The binder covered a surface made of helices and neighboring loops, where tryptophans and aliphatic side chains lie among histidines and arginines. This surface belongs to a protein containing a tyrosine-specific phosphatase domain, from the Cyanobacteriota/Melainabacteria group.

Target sequence: MQKFATTIKNFRQVSAWLYRGGQPKEEEFEQLKALGIRTVVCLRWNMNAIKKERALAEKHGLNFISIPLSYWILPTRKEIERFFSILDDEAMRPIYVHCVHGADRTGAFCAMHRIKCDNWTADQAYEEMKQAGFHRFKVHQFKWAVYGFAHRLERERRNSQRTSTLSQSKT

Starting binder, a helical miniprotein of 64 residues: MSREERVAKLKERFAEETKGMTPKEFNEHMDKVMSKYIKESPKESVEDALEAFNSLHEDLFRNQ

Computed backbone of the complex, before any changes:
């Protein structure tokens, strides 16, 4: 059997076009290219690391998108929305999303993807986060970012239904 | 009491409980609080607490 064995830390396939994991080493960018990855989404905060990776991704002909997330702080709505706008762009696919370890920031954004796009519950998404190595005793805020996201999405969907129902009652 | 008023009261209580905490300390404290809400409270109370927590976190740490 001849398959590309990836050496990238915590490498996982989420769907047909979405992959997740840790920071690729320089030599590992060829593995991403061999898998057919078109776009790397880096969630790291360190600007020097981002700058170096952008040059490396471009050298290998990969699109490079930076959404810097603080390790200790909840992602903003704008950061979450930007993530989904990238995922929704079919020209960007297949996508590799990563942070340092591929477990915390990456775990939170992939969990949000499961909730919004795969109709998973927050509990199901959190179980996947844990299975992928989420540091649940250190970065608690990412758990609650995921649960908060699920709650906001549910409330937004309820409000849309109420608006539609009110419009119908007028007719 | 309106939902907005309930969330505001929770946010004020959480702010008092976490006064002077670093982000790490804040996150540890609020994990205990939210875990208790999930375990012991009705769905609506959990939703109010999640909103209060997320709003407070943003106020405390996104504005510096």
């Amino acid at each position: 059997m001849q398959k590309f064995a990836t050496t990238i830390k915590n490498f996982r396939q989420v769907s047909a076009w979405l992959y997740r994991g840790g920071q690729p080493k320089e030599e590992e960018f060829e593995q991403l290219k061999a898998l057919g990855i078109r776009t790397v989404v880096c969630l790291r905060w360190n600007m020097n690391a981002i700058k170096k990776e952008r040059a490396l991704a471009e050298k290998h002909g990969l699109n490079f998108i930076s959404i810097p997330l603080s390790y200790w702080i909840l992602p903003t709505r704008k950061e979450i929305e930007r993530f989904f706008s990238i995922l929704d762009d079919e020209a960007m696919r297949p996508i590799y999303v990563h942070c340092v370890h591929g477990a915390d920031r990456t775990g939170a954004f992939c969990a949000m993807h499961r909730i919004k796009c795969d109709n998973w519950t927050a509990d199901q998404a959190y179980e996947e986060m844990k299975q992928a190595g989420f540091h649940r005793f250190k970065v608690h805020q990412f758990k609650w970012a995921v649960y908060g996201f699920a709650h906001r999405l549910e409330r937004e969907r309820r409000n849309s239904q109420r608006t539609s129902t009110l419009s119908q009652s007028k007719t | 009491m309106s939902r907005e008023e309930r969330v505001a009261k929770l946010k004020e209580r959480f702010a008092e409980e976490t006064k002077g905490m670093t982000p790490k300390e804040f996150n540890e404290h609020m994990d205990k609080v939210m875990s208790k809400y999930i375990k012991e409270s009705p769905k609506e109370s959990v939703e109010d607490a999640l909103e209060a927590f997320n709003s407070l976190h943003e106020d405390l740490f996104r504005n510096q």

All structures and outcomes here came from a predictive model, and none from a binding experiment. Each mutant was built from the incumbent, the best design so far, and compared with it. Substitutions were always in the binder, and the partners they touched belong to the target.

## Mutant 1: F53Y

F53, in the binder's third helix, rested against the target's W144. Tyrosine was predicted to be tolerated, with no clear gain, and was not kept. Its ring met the same tryptophan, so the added hydroxyl apparently mattered little.

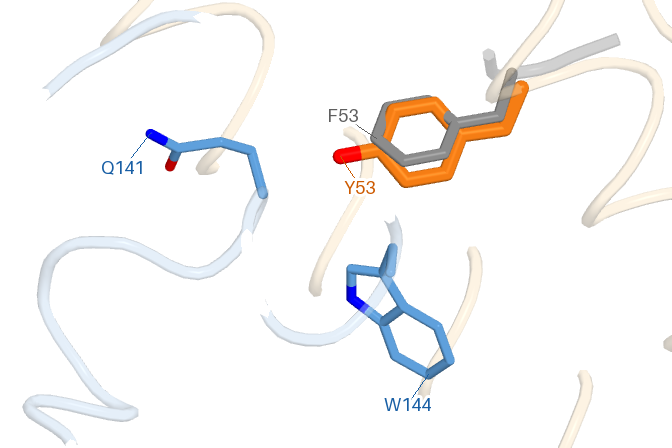
F53Y beside Q141 and W144, with the old side chain gray, the new one orange and target residues blue. Dashes in these pictures mark polar contacts in a single prediction; a bond that most other predictions lack is treated as absent in the text.

## Mutant 2: K24L

K24, in the second helix, lay against the target's W72. With leucine, predicted binding was about the same, and lysine stayed. L24 only grazed W72, F137 and K138. Binder N27 lost its hydrogen bond to the W72 backbone while binder D31 gained a salt bridge to K143, so gains and losses may have cancelled.

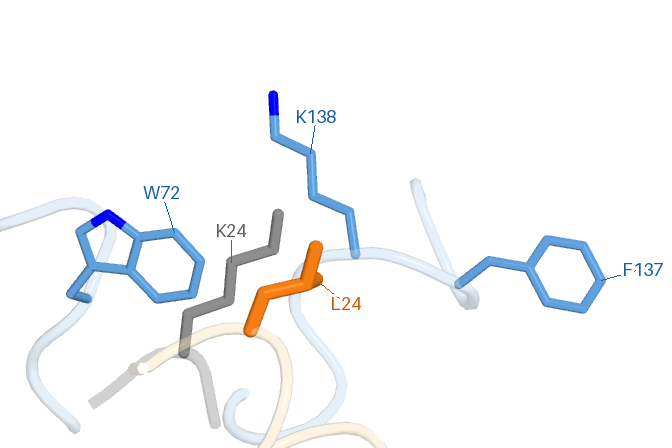
K24L with target W72, F137 and K138.

## Mutant 3: N27H

N27, in the second helix, hydrogen-bonded to the target's W72 backbone and to Q141, against which it also nestled. The histidine mutant was far less likely to bind, by the model, and was dropped. It could not be placed reliably on the target. A bulkier ring may be unable to reproduce the geometry of asparagine's small amide.

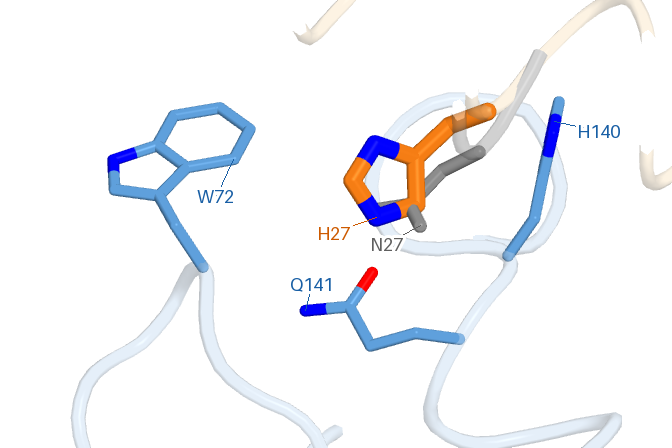
N27H with target W72, H140 and Q141.

## Mutant 4: R62M

R62, in the binder's tail, leaned on the target's T76. Methionine was predicted to weaken binding, so arginine remained. M62 still touched T76, and the contacts did not explain the loss.

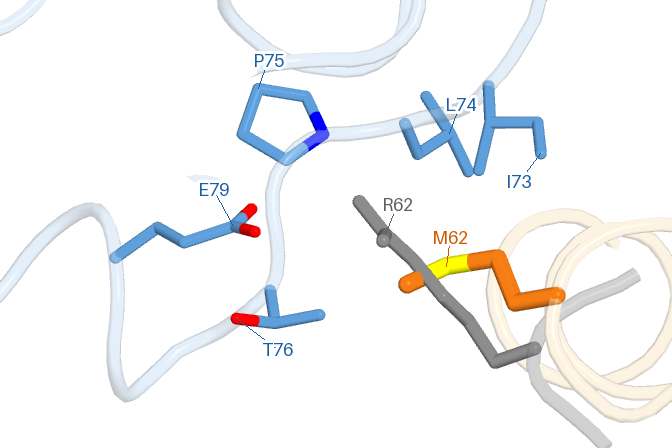
R62M near target I73, L74, T76 and E79.

## Mutant 5: H57T

H57, in the third helix, covered the target's I73 and L74. Threonine was predicted to destabilize the complex and was set aside. It reached only L74. Although binder L50 and F53 picked up contacts, the shorter side chain probably covered this hydrophobic loop less well.

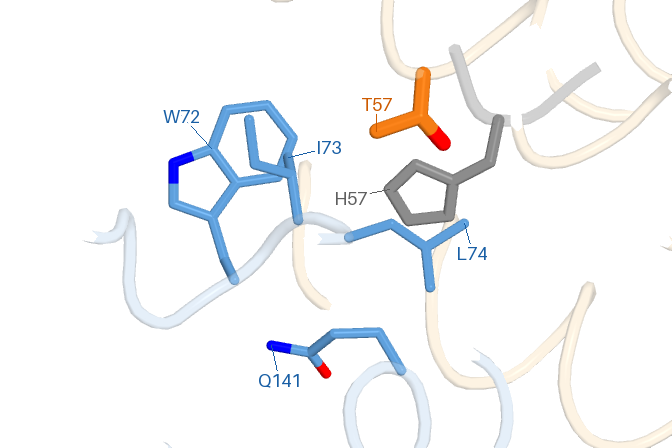
H57T with target W72, I73, L74 and Q141.

## Mutant 6: F61H

F61, at the end of the third helix, sat against the target's I73. Histidine was predicted to be damaging, and the incumbent stood. The model gave no dependable arrangement of the complex. A smaller, more polar ring is plausibly a poorer partner for isoleucine.

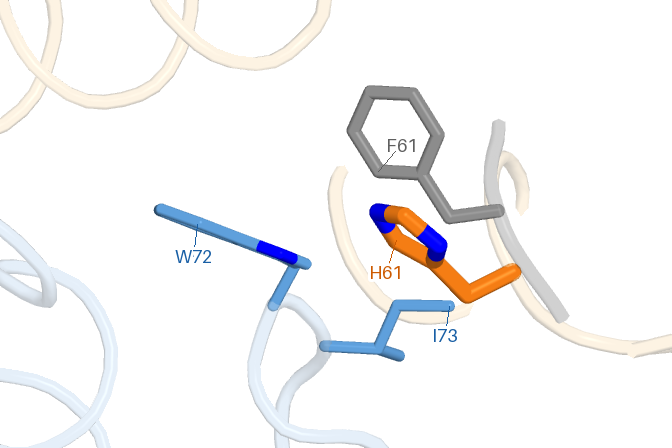
F61H laid onto the earlier design's pose, with target W72 and I73.

## Mutant 7: M34L, L50S and F53Y

M34, in the second helix, and L50 and F53, in the third, all touched the target's W144, and L50 also reached Y147. The triple mutant was predicted to bind more weakly and was discarded.

It bound in a different modelled pose: L34 met W144, S50 met L74, and Y53 touched both while hydrogen-bonding to the W72 backbone. F53Y alone had been neutral, casting suspicion on the other substitutions, particularly the loss of hydrophobic bulk at 50, but neither was isolated.

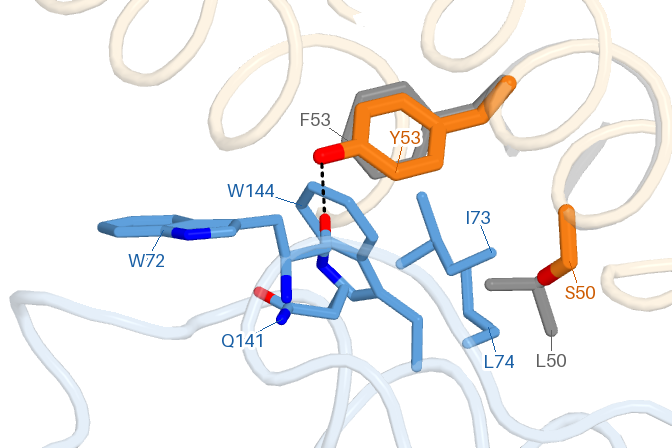
F53Y and L50S, with the old binder laid onto the new pose, near target W72, L74 and W144.

## Mutant 8: L50Y

L50 lay against W144 and Y147 on the target helix. Tyrosine made the design less likely to bind, by the model, and leucine was retained. The mutant's placement was uncertain, but a long, rigid ring may fit poorly between these closely opposed helices.

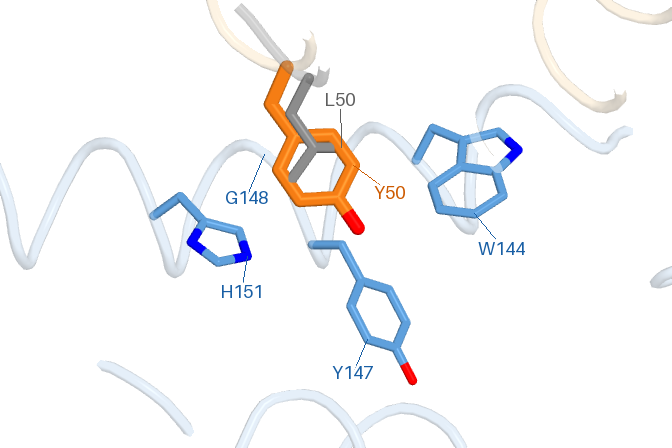
L50Y with target W144, Y147, G148 and H151.

## Mutant 9: N54D

N54, in the third helix, only brushed the target's L74, W144, A145, G148 and R152. Aspartate was predicted to be neutral and was not adopted. It formed salt bridges with R77 and R152, whose benefit may have been offset by the cost of stripping water from a charge beside nonpolar residues.

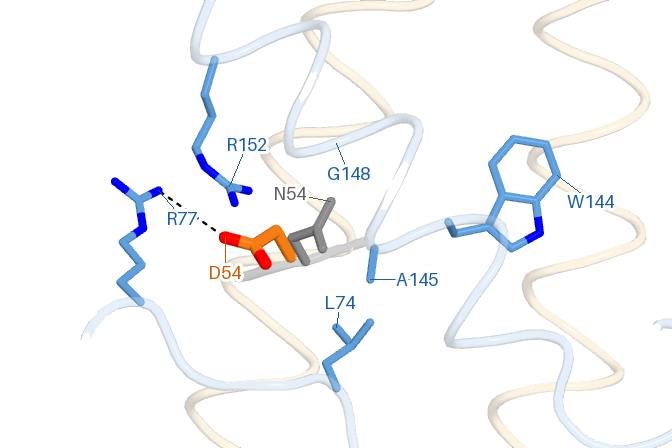
N54D among target L74, R77, W144 and R152.

## Mutant 10: R3F

R3, in the first helix, hydrogen-bonded to the target's H151 but also lay near the positively charged R155. Phenylalanine was predicted to strengthen binding greatly, and this mutant became the incumbent.

F3 settled against R155, and binder L50 gained contact with G148. The substitution probably replaced charge repulsion with a favorable pairing, since aromatic rings associate well with arginine. That seemed worth more than the lost hydrogen bond.

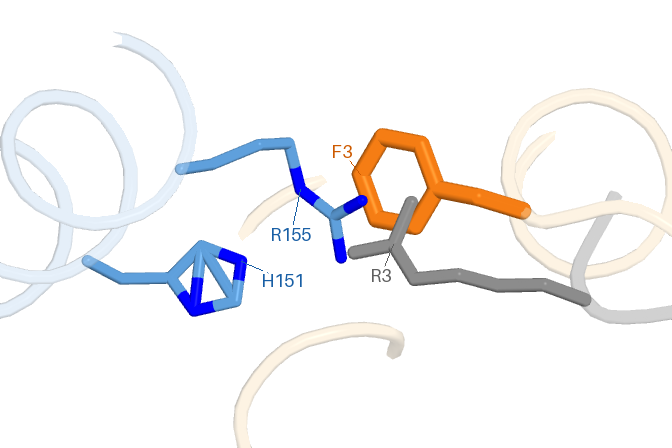
R3F with target H151 and R155.

## Mutant 11: F61I

In the new incumbent, F61 still rested on the target's I73. Isoleucine was predicted to be severely damaging and was rejected. I61 touched I73 and T76, and binder E58 gained a hydrogen bond to the R77 backbone, but binder N54 lost contact with L74, as did R62 with T76. Taken with F61H, this suggested that the site needed phenylalanine's broad nonpolar ring, and that hydrophobicity alone was insufficient.

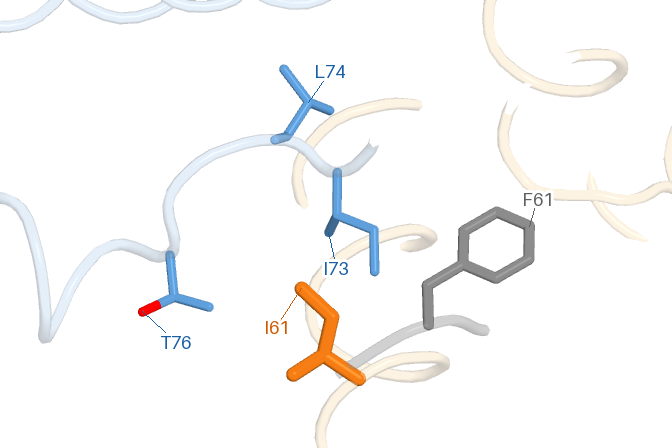
F61I with target I73, L74 and T76.

## Mutant 12: E25Q, E28I and N54L

In the second helix, E25 had no lasting target contact and E28 skimmed H140. In the third, N54 now lay against L74. Together the substitutions were predicted to stabilize the complex, and all three entered the incumbent.

Q25 stayed clear of the target and I28 still skimmed H140, while L54 fitted against G148 and R152. Binder H57 and R62 gained hydrogen bonds to the L74 backbone. Leucine may have filled the space that glycine leaves on the target helix, though no substitution could be credited separately.

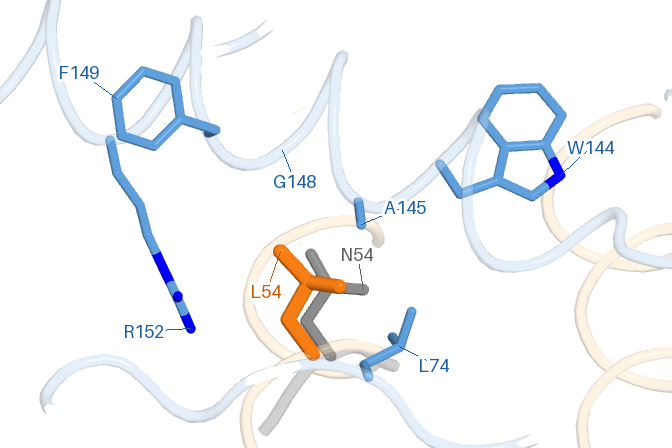
N54L with target L74, W144, G148 and R152.

## Mutant 13: N27H, D31Y and I38F

All three positions lay in the second helix. N27 bonded to the target's W72 backbone and Q141, D31 hydrogen-bonded to H140 and W144, and I38 touched W144. The combination was predicted to bind much more weakly and went no further.

H27 touched Q141 and bonded to H140 through backbone, Y31 lay against H140 and W144, and F38 reached W144 and Y147. The original hydrogen bonds at 27 and 31 were gone. N27H had been very costly alone and might account for the result, leaving the other effects unresolved.

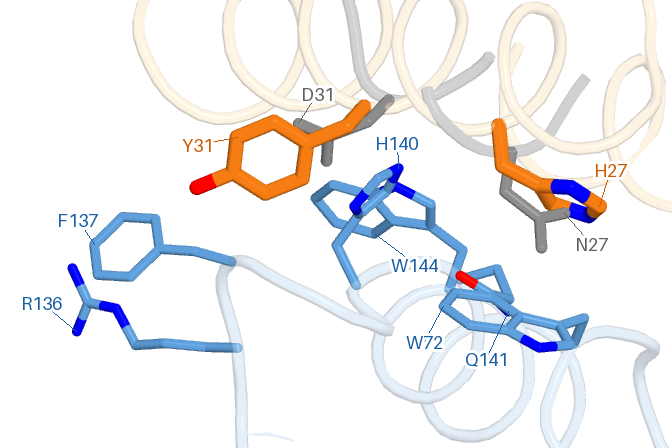
N27H and D31Y near target W72, H140, Q141 and W144.

## Mutant 14: E51V

E51, in the third helix, formed salt bridges with the target's R77 and R152. Valine was predicted to weaken binding, and glutamate stayed. V51 made only glancing contact with H151, binder E47 lost its hydrogen bond to that histidine, and binder L54 shifted away from G148. Losing the acid beside these arginines was the likeliest cause.

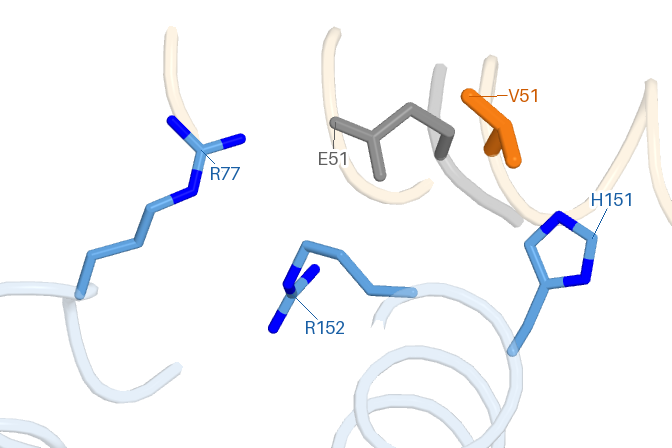
E51V with target R77, H151 and R152.

## Mutant 15: L54K

L54 sat against the target's G148 and R152. Lysine was predicted to destabilize the complex sharply and was not carried forward. K54 touched L74 and brought positive charge close to R152, while binder E51 lost its salt bridge to R77 and F53 lost W144. Repulsion was a plausible reason, since negatively charged aspartate had been tolerated here in an earlier design.

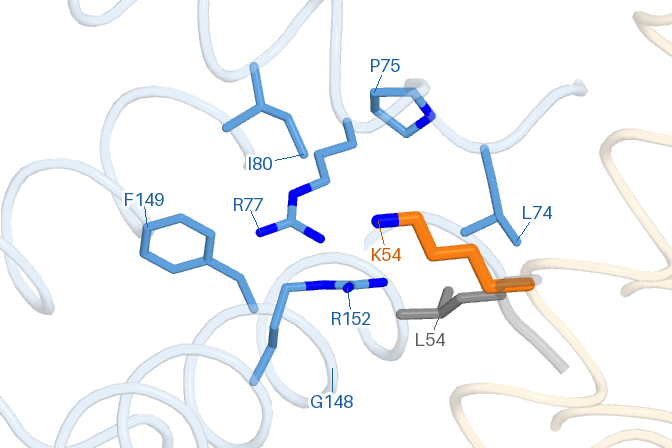
L54K with target L74, R77, G148 and R152.

## Mutant 16: D31N

D31 lay against the target's H140 and hydrogen-bonded to it and to W144. Asparagine left predicted binding essentially unchanged, so the incumbent remained. N31 kept the H140 contact and the W144 hydrogen bond, though not the bond to H140. The negative charge therefore appeared dispensable.

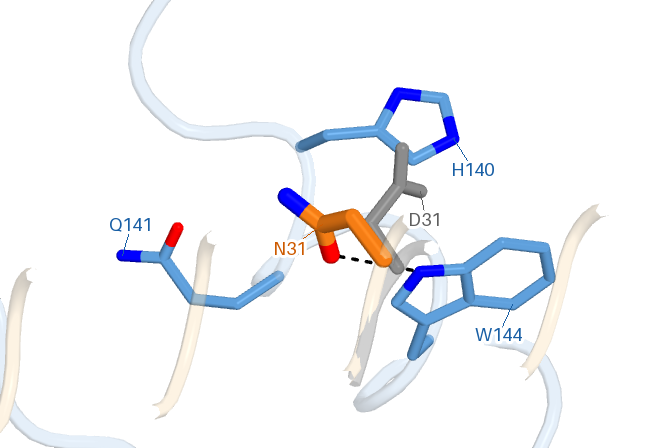
D31N with target H140, Q141 and W144.

## Mutant 17: D31L

Leucine next replaced the same aspartate, the hydrogen-bonding partner of H140 and W144. By the model, this mutant was much less likely to bind, and it was dropped. L31 touched H140 but could form no side-chain hydrogen bonds, and binder N27 lost its bond to Q141. Because leucine and asparagine are similar in size, the comparison pointed to a need for polarity, probably an acceptor for the ring NH of W144.

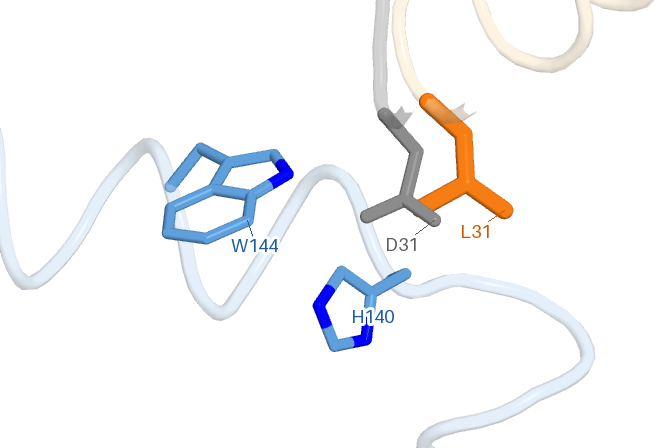
D31L with target H140 and W144.

## Mutant 18: R62G

By now R62 touched the target's I73 and T76, hydrogen-bonded to the L74 backbone and formed a salt bridge with E79. Glycine was predicted to be advantageous and joined the incumbent.

G62 scarcely reached T76, so its own contacts did not explain the gain. Glycine's backbone freedom may have let the tail settle better, something the earlier methionine could not offer.

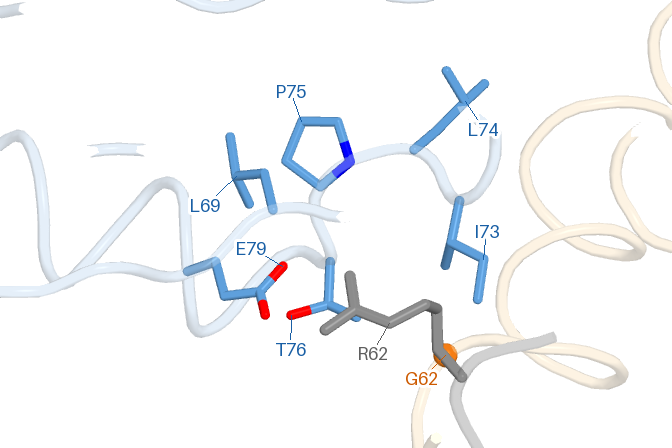
R62G near target I73, L74, T76 and E79.

## The resulting design

The best design was mutant 18, carrying R3F, E25Q, E28I, N54L and R62G. It was predicted to bind far more tightly than the starting binder, through a confidently modelled interface.

Final sequence: MSFEERVAKLKERFAEETKGMTPKQFNIHMDKVMSKYIKESPKESVEDALEAFLSLHEDLFGNQ

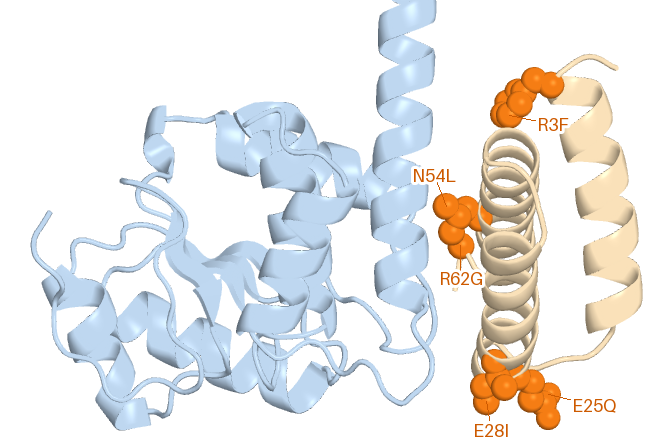
The final complex, with the target pale blue, the binder pale orange and side chains that differ from the start as orange spheres.

## What this target wants

The predictions favored a hydrophobic center around the target's W144, supplied by binder M34, I38, L50, F53 and L54. Leucine suited position 50 better than tyrosine, while 53 accepted phenylalanine or tyrosine. Leucine at 54 was favored as part of a combination. On the target's I73–L74 loop, the model preferred histidine at binder position 57 and phenylalanine at 61.

Beside that center, it favored small hydrogen-bonding side chains: asparagine at 27 for the target's W72 backbone, and aspartate or asparagine at 31 for W144. Near the target's arginines, it favored glutamate at 51 for R152 and phenylalanine at 3 for R155. At 62, glycine was preferred despite making little contact.

The predictions argued against positive charge at binder positions 3 and 54, histidine at 27, nonpolar replacements at 31 and 51, and smaller side chains at 57 and 61.